# Designing a minibinder for a DinB-like protein

The target is a DinB-like domain-containing protein from the Bacteroidota/Chlorobiota group, possibly one domain of a longer chain.

Target sequence: MPDDATLREALVDQLAYLIDEIEMLRGRIDRVPASILEARPLPGDLSVKELFGLIATRDADVRLPLLRRMMAEAEPVFSPADDRALVQGGGWNDRSIEAILTELQAARRALVEAVQALPAAAWTRTARFGEASRSVYELLHAAIQQDADDLRTLGYRLYESNLSGRPQGLPK

Starting binder, 82 residues: SEEVIEEIFELAEEFREAFKEIVKKYADKRDIEVLKFEELREFRKELRKIREKNPDDDDLFFFILFLTGEMVEEFRELVEEV

Predicted structure:
Amino acid sequence: MPDDATLREALVDQLAYLIDEIEMLRGRIDRVPASILEARPLPGDLSVKELFGLIATRDADVRLPLLRRMMAEAEPVFSPADDRALVQGGGWNDRSIEAILTELQAARRALVEAVQALPAAAWTRTARFGEASRSVYELLHAAIQQDADDLRTLGYRLYESNLSGRPQGLPK
Amino acid sequence: SEEVIEEIFELAEEFREAFKEIVKKYADKRDIEVLKFEELREFRKELRKIREKNPDDDDLFFFILFLTGEMVEEFRELVEEV
Repeated sequence: MPDDATLREALVDQLAYLIDEIEMLRGRIDRVPASILEARPLPGDLSVKELFGLIATRDADVRLPLLRRMMAEAEPVFSPADDRALVQGGGWNDRSIEAILTELQAARRALVEAVQALPAAAWTRTARFGEASRSVYELLHAAIQQDADDLRTLGYRLYESNLSGRPQGLPK
Repeated sequence: SEEVIEEIFELAEEFREAFKEIVKKYADKRDIEVLKFEELREFRKELRKIREKNPDDDDLFFFILFLTGEMVEEFRELVEEV
């Protein structure tokens, strides 16, 4: 039966998978017009660029700092970050998709490296989310689930836009 | 391309059914979570093979991105139903 070390390896592998997925996406997303990547289809929506920026910002400014607090404090209290606040001020629509994806990969790589450096005992340390205590295991599991949700949204946006808005045979 | 989409749906159904059997078979949620990630890893490997056979099909890449996210969500839901 799987043991704790196997679960830890699986969580790290799932976290790191995003780096590879983004690398495979690079040559494809470069063909998508910037106007599509920057569009906000409905009021309140984030653009494709802003969604990638959000992933990068969560890793760099929320998850990695929280992990470090969890190693330094007995049980830090965490207040959830609002997605719009995290994206606001980043100027993501003004940046190239290439630069955004590079920043995303760098942020995820830093998070993966920090998690890989943790001793086994550190994985049971917790943070307080309201009334709930959540361990490193639970935080990483939640991050993986959030990645899936983000990729589903991004895939749908890009697939739908390619079917309805982009001329067939566009050179690249 | 329709044949490739059909192949992907068949692949997804195979992995979905295999994971349903895992959820029925195992009582320990930790064991189910490890096996979930193993199944998702293998699913992604098969999808990568399909992507590599179709390097010029951008629609396929975006569809696979969506489908991968869908499968992770479906597997999470199956675990929560236990």

The site is a largely helical surface where hydrophobic target residues such as L7, L25, L151 and Y159 lie among charged ones such as D13, E21, R28 and R152. The binder meets it mainly with its second and third helices. Every structure and outcome here is computed rather than measured.

Each round mutates the best design so far and is compared with it. Mutations are always in the binder, and are carried forward only where stated.

## Round 1

What do F62W and F66D do in helix 3?

Prediction: The pair is damaging. W62 gains target I29 but loses V32 and N162. D66 forms a salt bridge with target R152 and gives up G155. A bulkier ring or a charge beside hydrophobic surface could be responsible; the two are not separated.

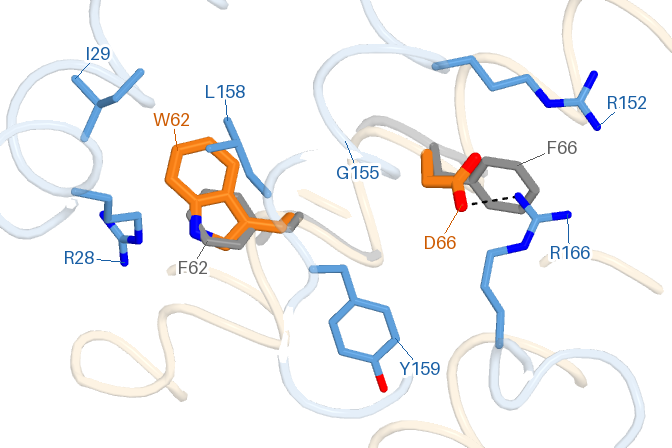
F62W and F66D near target R28, R152 and Y159, with old side chains gray, new ones orange and target residues blue. Dashes in these pictures mark polar contacts in a single prediction; the text follows the consensus of the predictions, so the two can differ.

## Round 2

How do R41K and R44K fare in helix 2?

Prediction: Both are tolerated. Like the arginines, K41 pairs with target D13, while K44 hydrogen-bonds to Q14 and rests against Y17. Lysine's long, positively charged side chain apparently does the same jobs.

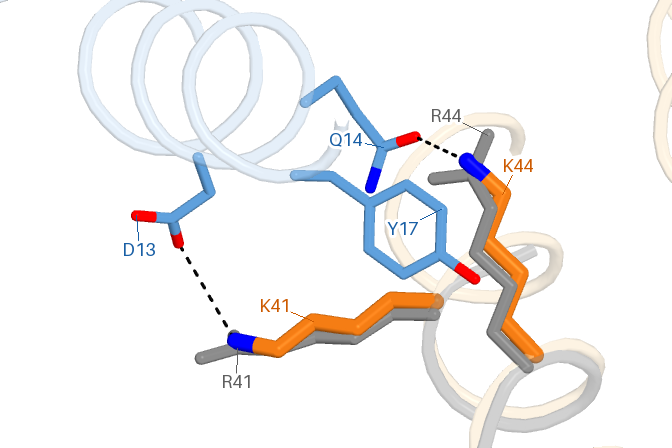
R41K and R44K with target D13, Q14 and Y17.

## Round 3

What follows from V34L and F37L in helix 2?

Prediction: The design comes out level. L34 adds target T6 to its contacts with P2 and L7. L37 keeps target A10, L11 and Q14 but no longer reaches H141 or I144, suggesting that the ring's full reach is dispensable.

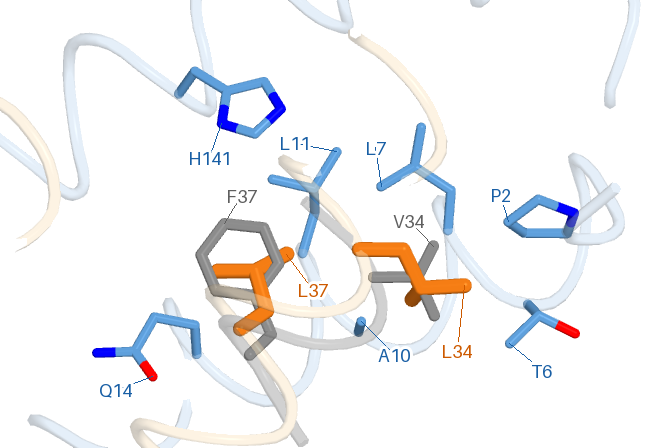
V34L and F37L near target T6, L7, L11 and H141.

## Round 4

What happens with F66Y and G69I in helix 3?

Prediction: A far weaker binder is expected. Where glycine only grazed the target, I69 presses against A148, L151 and R152. Y66 retains target R152 but loses G155 and Y156. The branched isoleucine may crowd the helices and displace its neighbor.

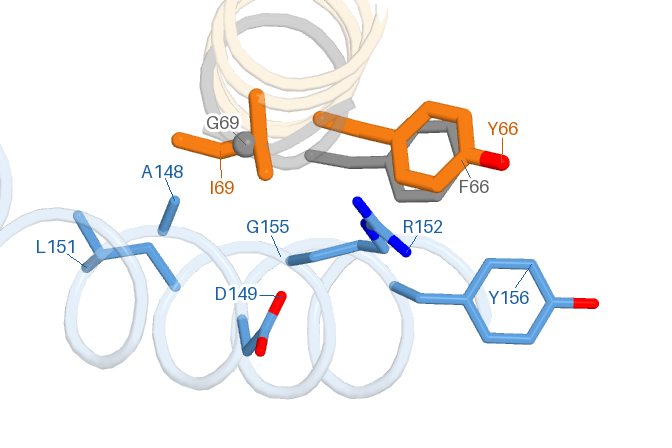
F66Y and G69I near target A148, L151, R152 and Y156.

## Round 5

What does F61A do in helix 3?

Prediction: It is advantageous and is carried forward. Alanine touches target R28, as the ring did. Meanwhile binder R48 gains a salt bridge with target E21, and binder F62 shifts from target L25 to I29. Removing bulk may let the helices settle more comfortably.

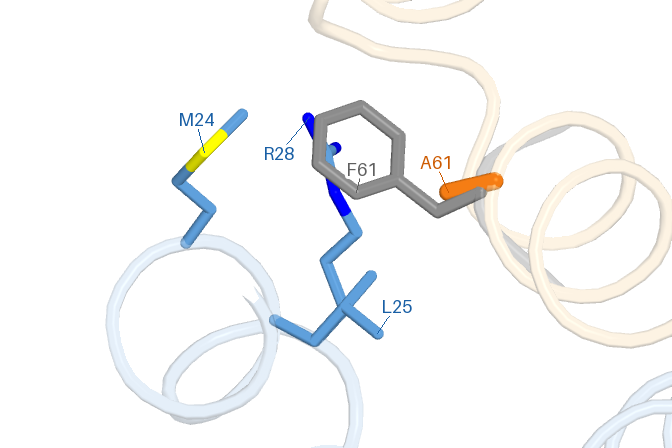
F61A with target M24, L25 and R28.

## Round 6

How does the binder take R30K in helix 2 and E70G in helix 3?

Prediction: The outcome is essentially unchanged. K30 preserves arginine's salt bridge with target D4 and its contact with L7. G70 gives up the salt bridge with target R152, so that pairing seems optional.

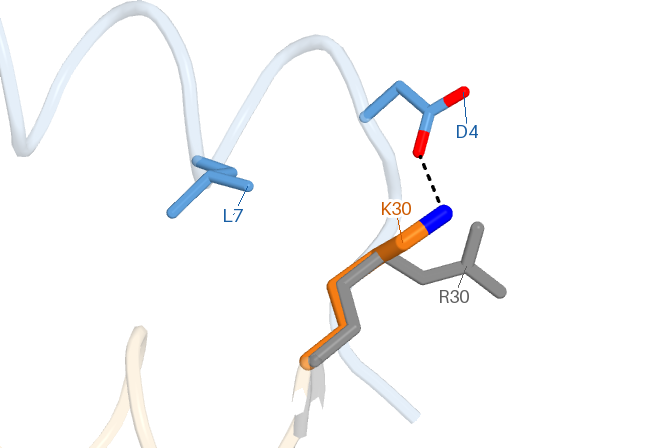
R30K with target D4 and L7.

## Round 7

What comes of F63L and E70T in helix 3?

Prediction: These are tolerated. Leucine replaces phenylalanine against target Y159, a contact that apparently needs no aromatic ring. T70 only brushes target R152, again dropping the salt bridge without evident cost.

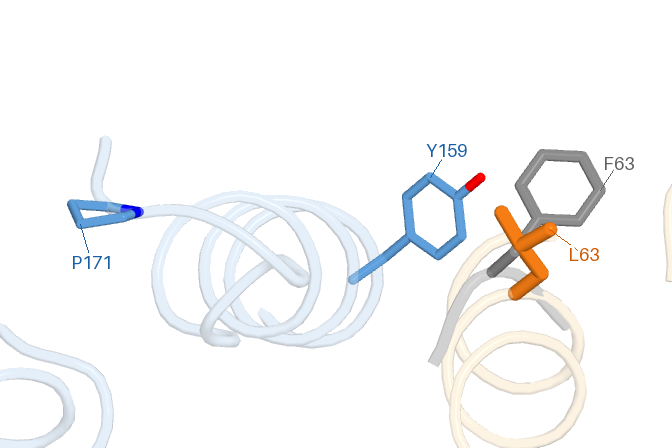
F63L with target Y159 and P171.

## Round 8

What happens when F37L joins F66Y?

Prediction: The design neither gains nor loses ground. L37 lets go of target L7, H141 and I144 but holds A10, L11 and Q14. Y66 keeps phenylalanine's contacts with target R152, G155 and Y156, so its hydroxyl appears to fit.

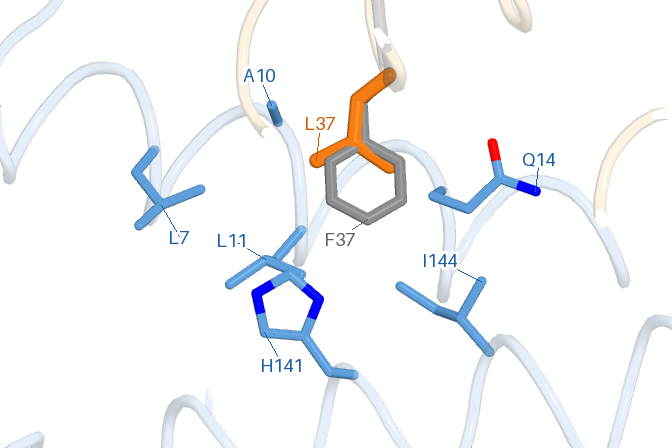
F37L near target A10, L11, Q14 and I144.

## Round 9

How do R44Y and F66K fare?

Prediction: Binding is expected to stay similar. Y44 retains arginine's hydrogen bond to target Q14 and contact with Y17, despite having no charge. K66 still lies against target R152, G155 and Y156, perhaps using its hydrocarbon stem in place of the ring.

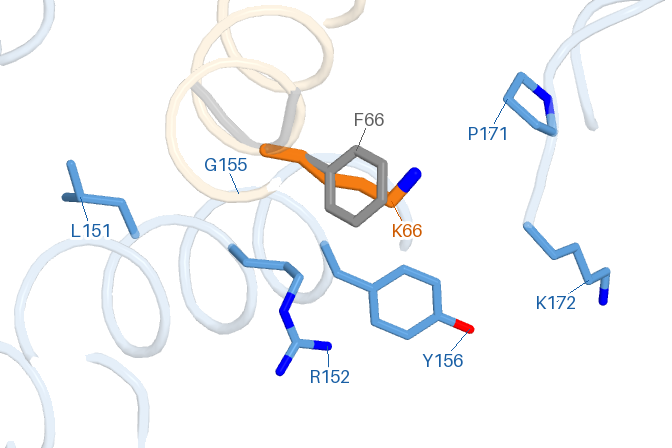
F66K near target R152, G155 and Y156.

## Round 10

What does F66Y do alone?

Prediction: It is neutral. Tyrosine touches the same target R152, G155 and Y156 as phenylalanine. This points toward G69I as the trouble in round 4, although that design also still had F61.

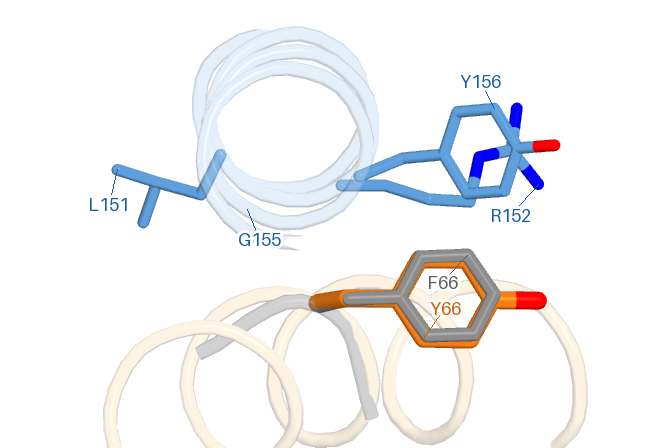
F66Y with target L151, R152, G155 and Y156.

## Round 11

What follows from R41T and A61G?

Prediction: The pair is tolerated. T41 trades a salt bridge with target D13 for a hydrogen bond to Q14, a plausible substitute. G61 leaves target R28 and scarcely meets L25, suggesting that position 61 need supply little contact.

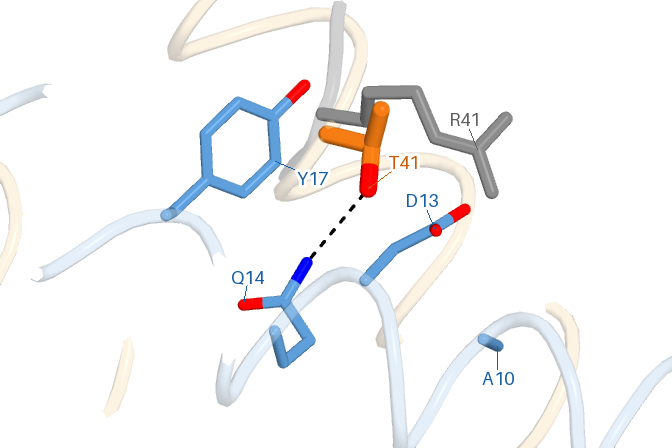
R41T with target A10, D13, Q14 and Y17.

## Round 12

What do F37I and F66G do?

Prediction: The design holds level. I37 keeps target A10, L11, Q14 and H141, loses L7 and I144, and adds a backbone hydrogen bond with Q14. G66 only skims the ring's former partners, but binder F63 now reaches target Y156, possibly compensating.

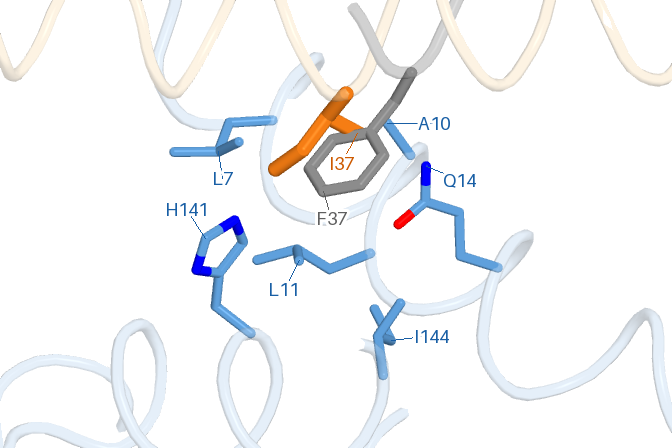
F37I near target A10, L11, Q14 and H141.

## Round 13

How do R44T and R51T fare in helix 2?

Prediction: The design comes out behind. T44 stays against target Y17 but loses the hydrogen bond to Q14, which lysine and tyrosine both kept. T51 loses the salt bridge with target E21. Threonine is probably too short, though either mutation could account for the setback.

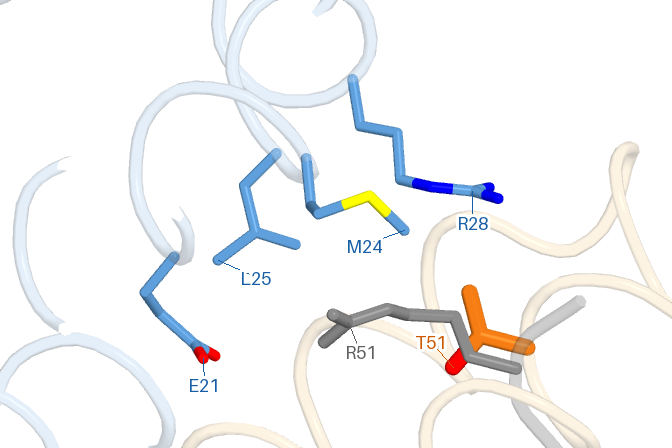
R51T with target E21, M24, L25 and R28.

## Round 14

What happens with F66Y and R76Q in helix 3?

Prediction: A stronger binder is expected, and both mutations are carried forward. Y66 keeps target R152, G155 and Y156, and Q76 touches Q145 as arginine did. F66Y alone was neutral, which implicates R76Q, on its own or in combination. The unchanged contacts do not explain the gain.

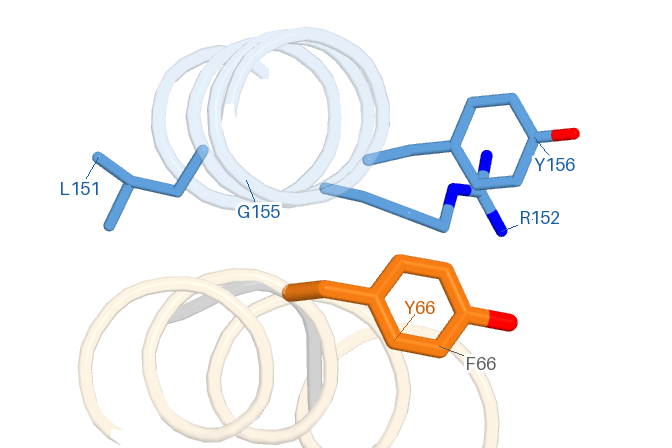
F66Y beside target R152, G155 and Y156.

## Round 15

What comes of L65F and Y66D in helix 3?

Prediction: The design falls far behind. F65 adds target E21 and L154 to leucine's L25, L151 and G155, and may overfill that space. D66 pairs with target R152 but loses Y156, while binder E70 loses its own bridge to R152. Both designs with D66 suffer, making it suspect, though it is never tested alone.

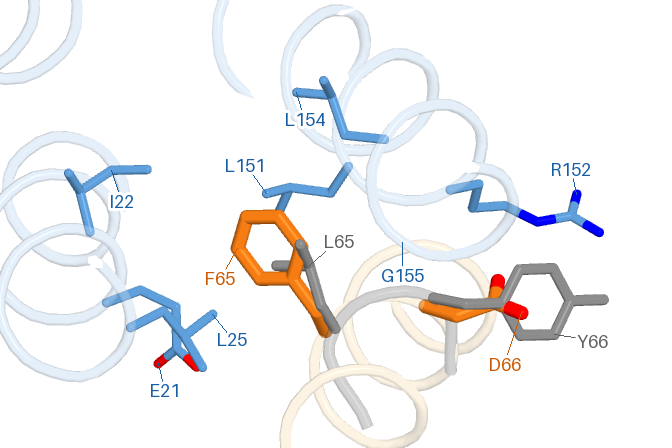
L65F and Y66D near target L25, L151, R152 and L154.

## Round 16

What does V34L do alone?

Prediction: It makes no appreciable difference. Leucine touches target P2, T6 and L7, just as valine does in the best design so far. Either aliphatic side chain seems to suit this patch.

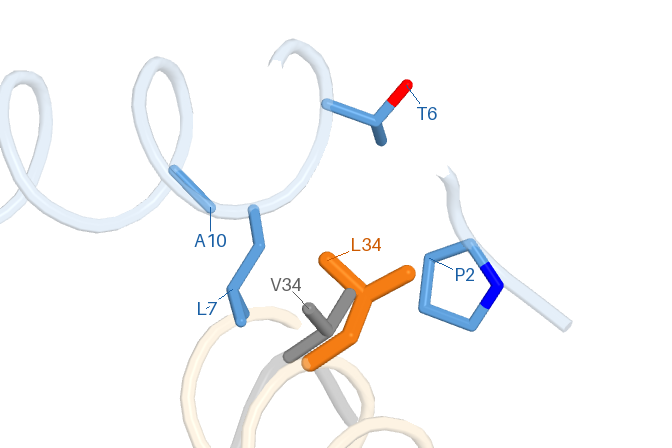
V34L with target P2, T6, L7 and A10.

## Round 17

How do E2K in helix 1 and G69A in helix 3 fare?

Prediction: They come out ahead and are carried forward. Binder position 2 has no lasting target contact either way. A69 rests against target A148, L151 and R152, which glycine only grazed. A methyl group may fill a gap too tight for isoleucine, and alanine also favors helices. Still, a contribution from E2K cannot be excluded.

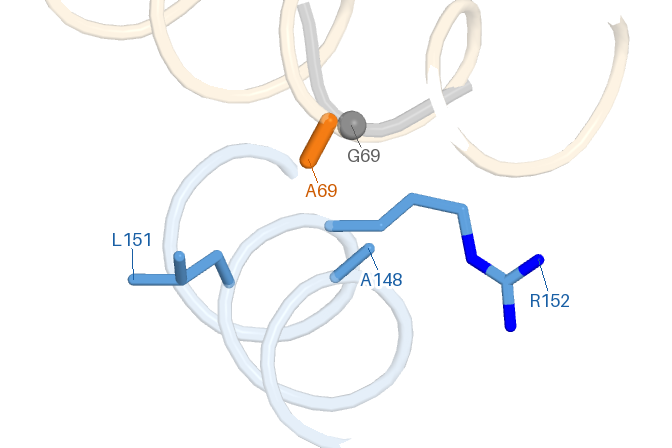
G69A with target A148, L151 and R152.

## Round 18

What follows from D59S and T68K in helix 3?

Prediction: Both are tolerated. S59 keeps aspartate's contact with target Y159 and hydrogen-bonds to N162. Where threonine hardly reached target Y17, K68 lies against it and pairs with E21. Binder R51 loses its bridge to E21, so one pairing may simply replace another.

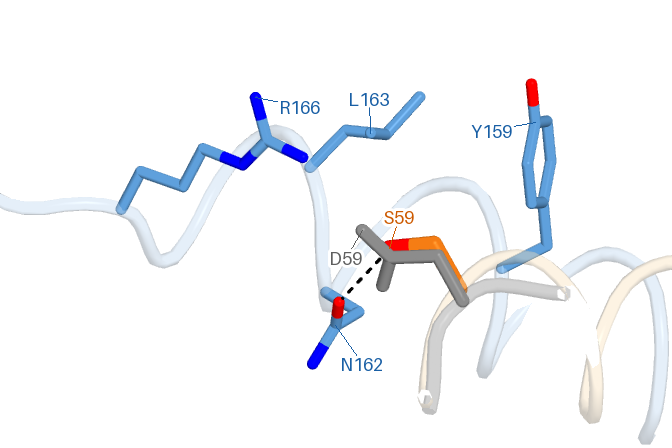
D59S with target Y159, N162, L163 and R166.

## The final design

The best design overall comes from round 17 and carries E2K, F61A, F66Y, G69A and R76Q. It is predicted to be a far stronger binder than the start, with a confidently modelled interface.

Final sequence: SKEVIEEIFELAEEFREAFKEIVKKYADKRDIEVLKFEELREFRKELRKIREKNPDDDDLAFFILYLTAEMVEEFQELVEEV

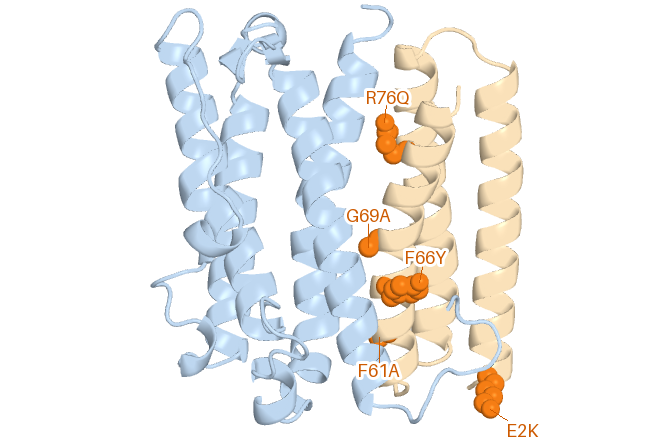
The final complex, with the target pale blue, the binder pale orange and side chains that differ from the start as orange spheres.

## What this target wants

On binder helix 3, the predictions favor F62 against target L25, I29, L158 and Y159, and L65 against L25, L154 and G155. They favor small residues at 61 and 69, with alanine at both, and glutamine at 76 alongside Y66. Position 66 also accepts phenylalanine, lysine or glycine, and 63 accepts leucine. Binder D58 pairs with target R28 and R31 but was never varied.

On helix 2, they favor hydrophobic side chains at 34 and 37, facing target L7 and L11, and a long hydrogen-bonding one at 44, reaching Q14. Arginine or lysine at 30 pairs with target D4, while the salt bridges from 41 and 70 appear dispensable.

The predictions argue against aspartate at 66, extra bulk at 62, 65 or 69, and shortening 44 and 51 together, although each warning rests on paired mutations. Fit appears to matter more here than added contacts or salt bridges.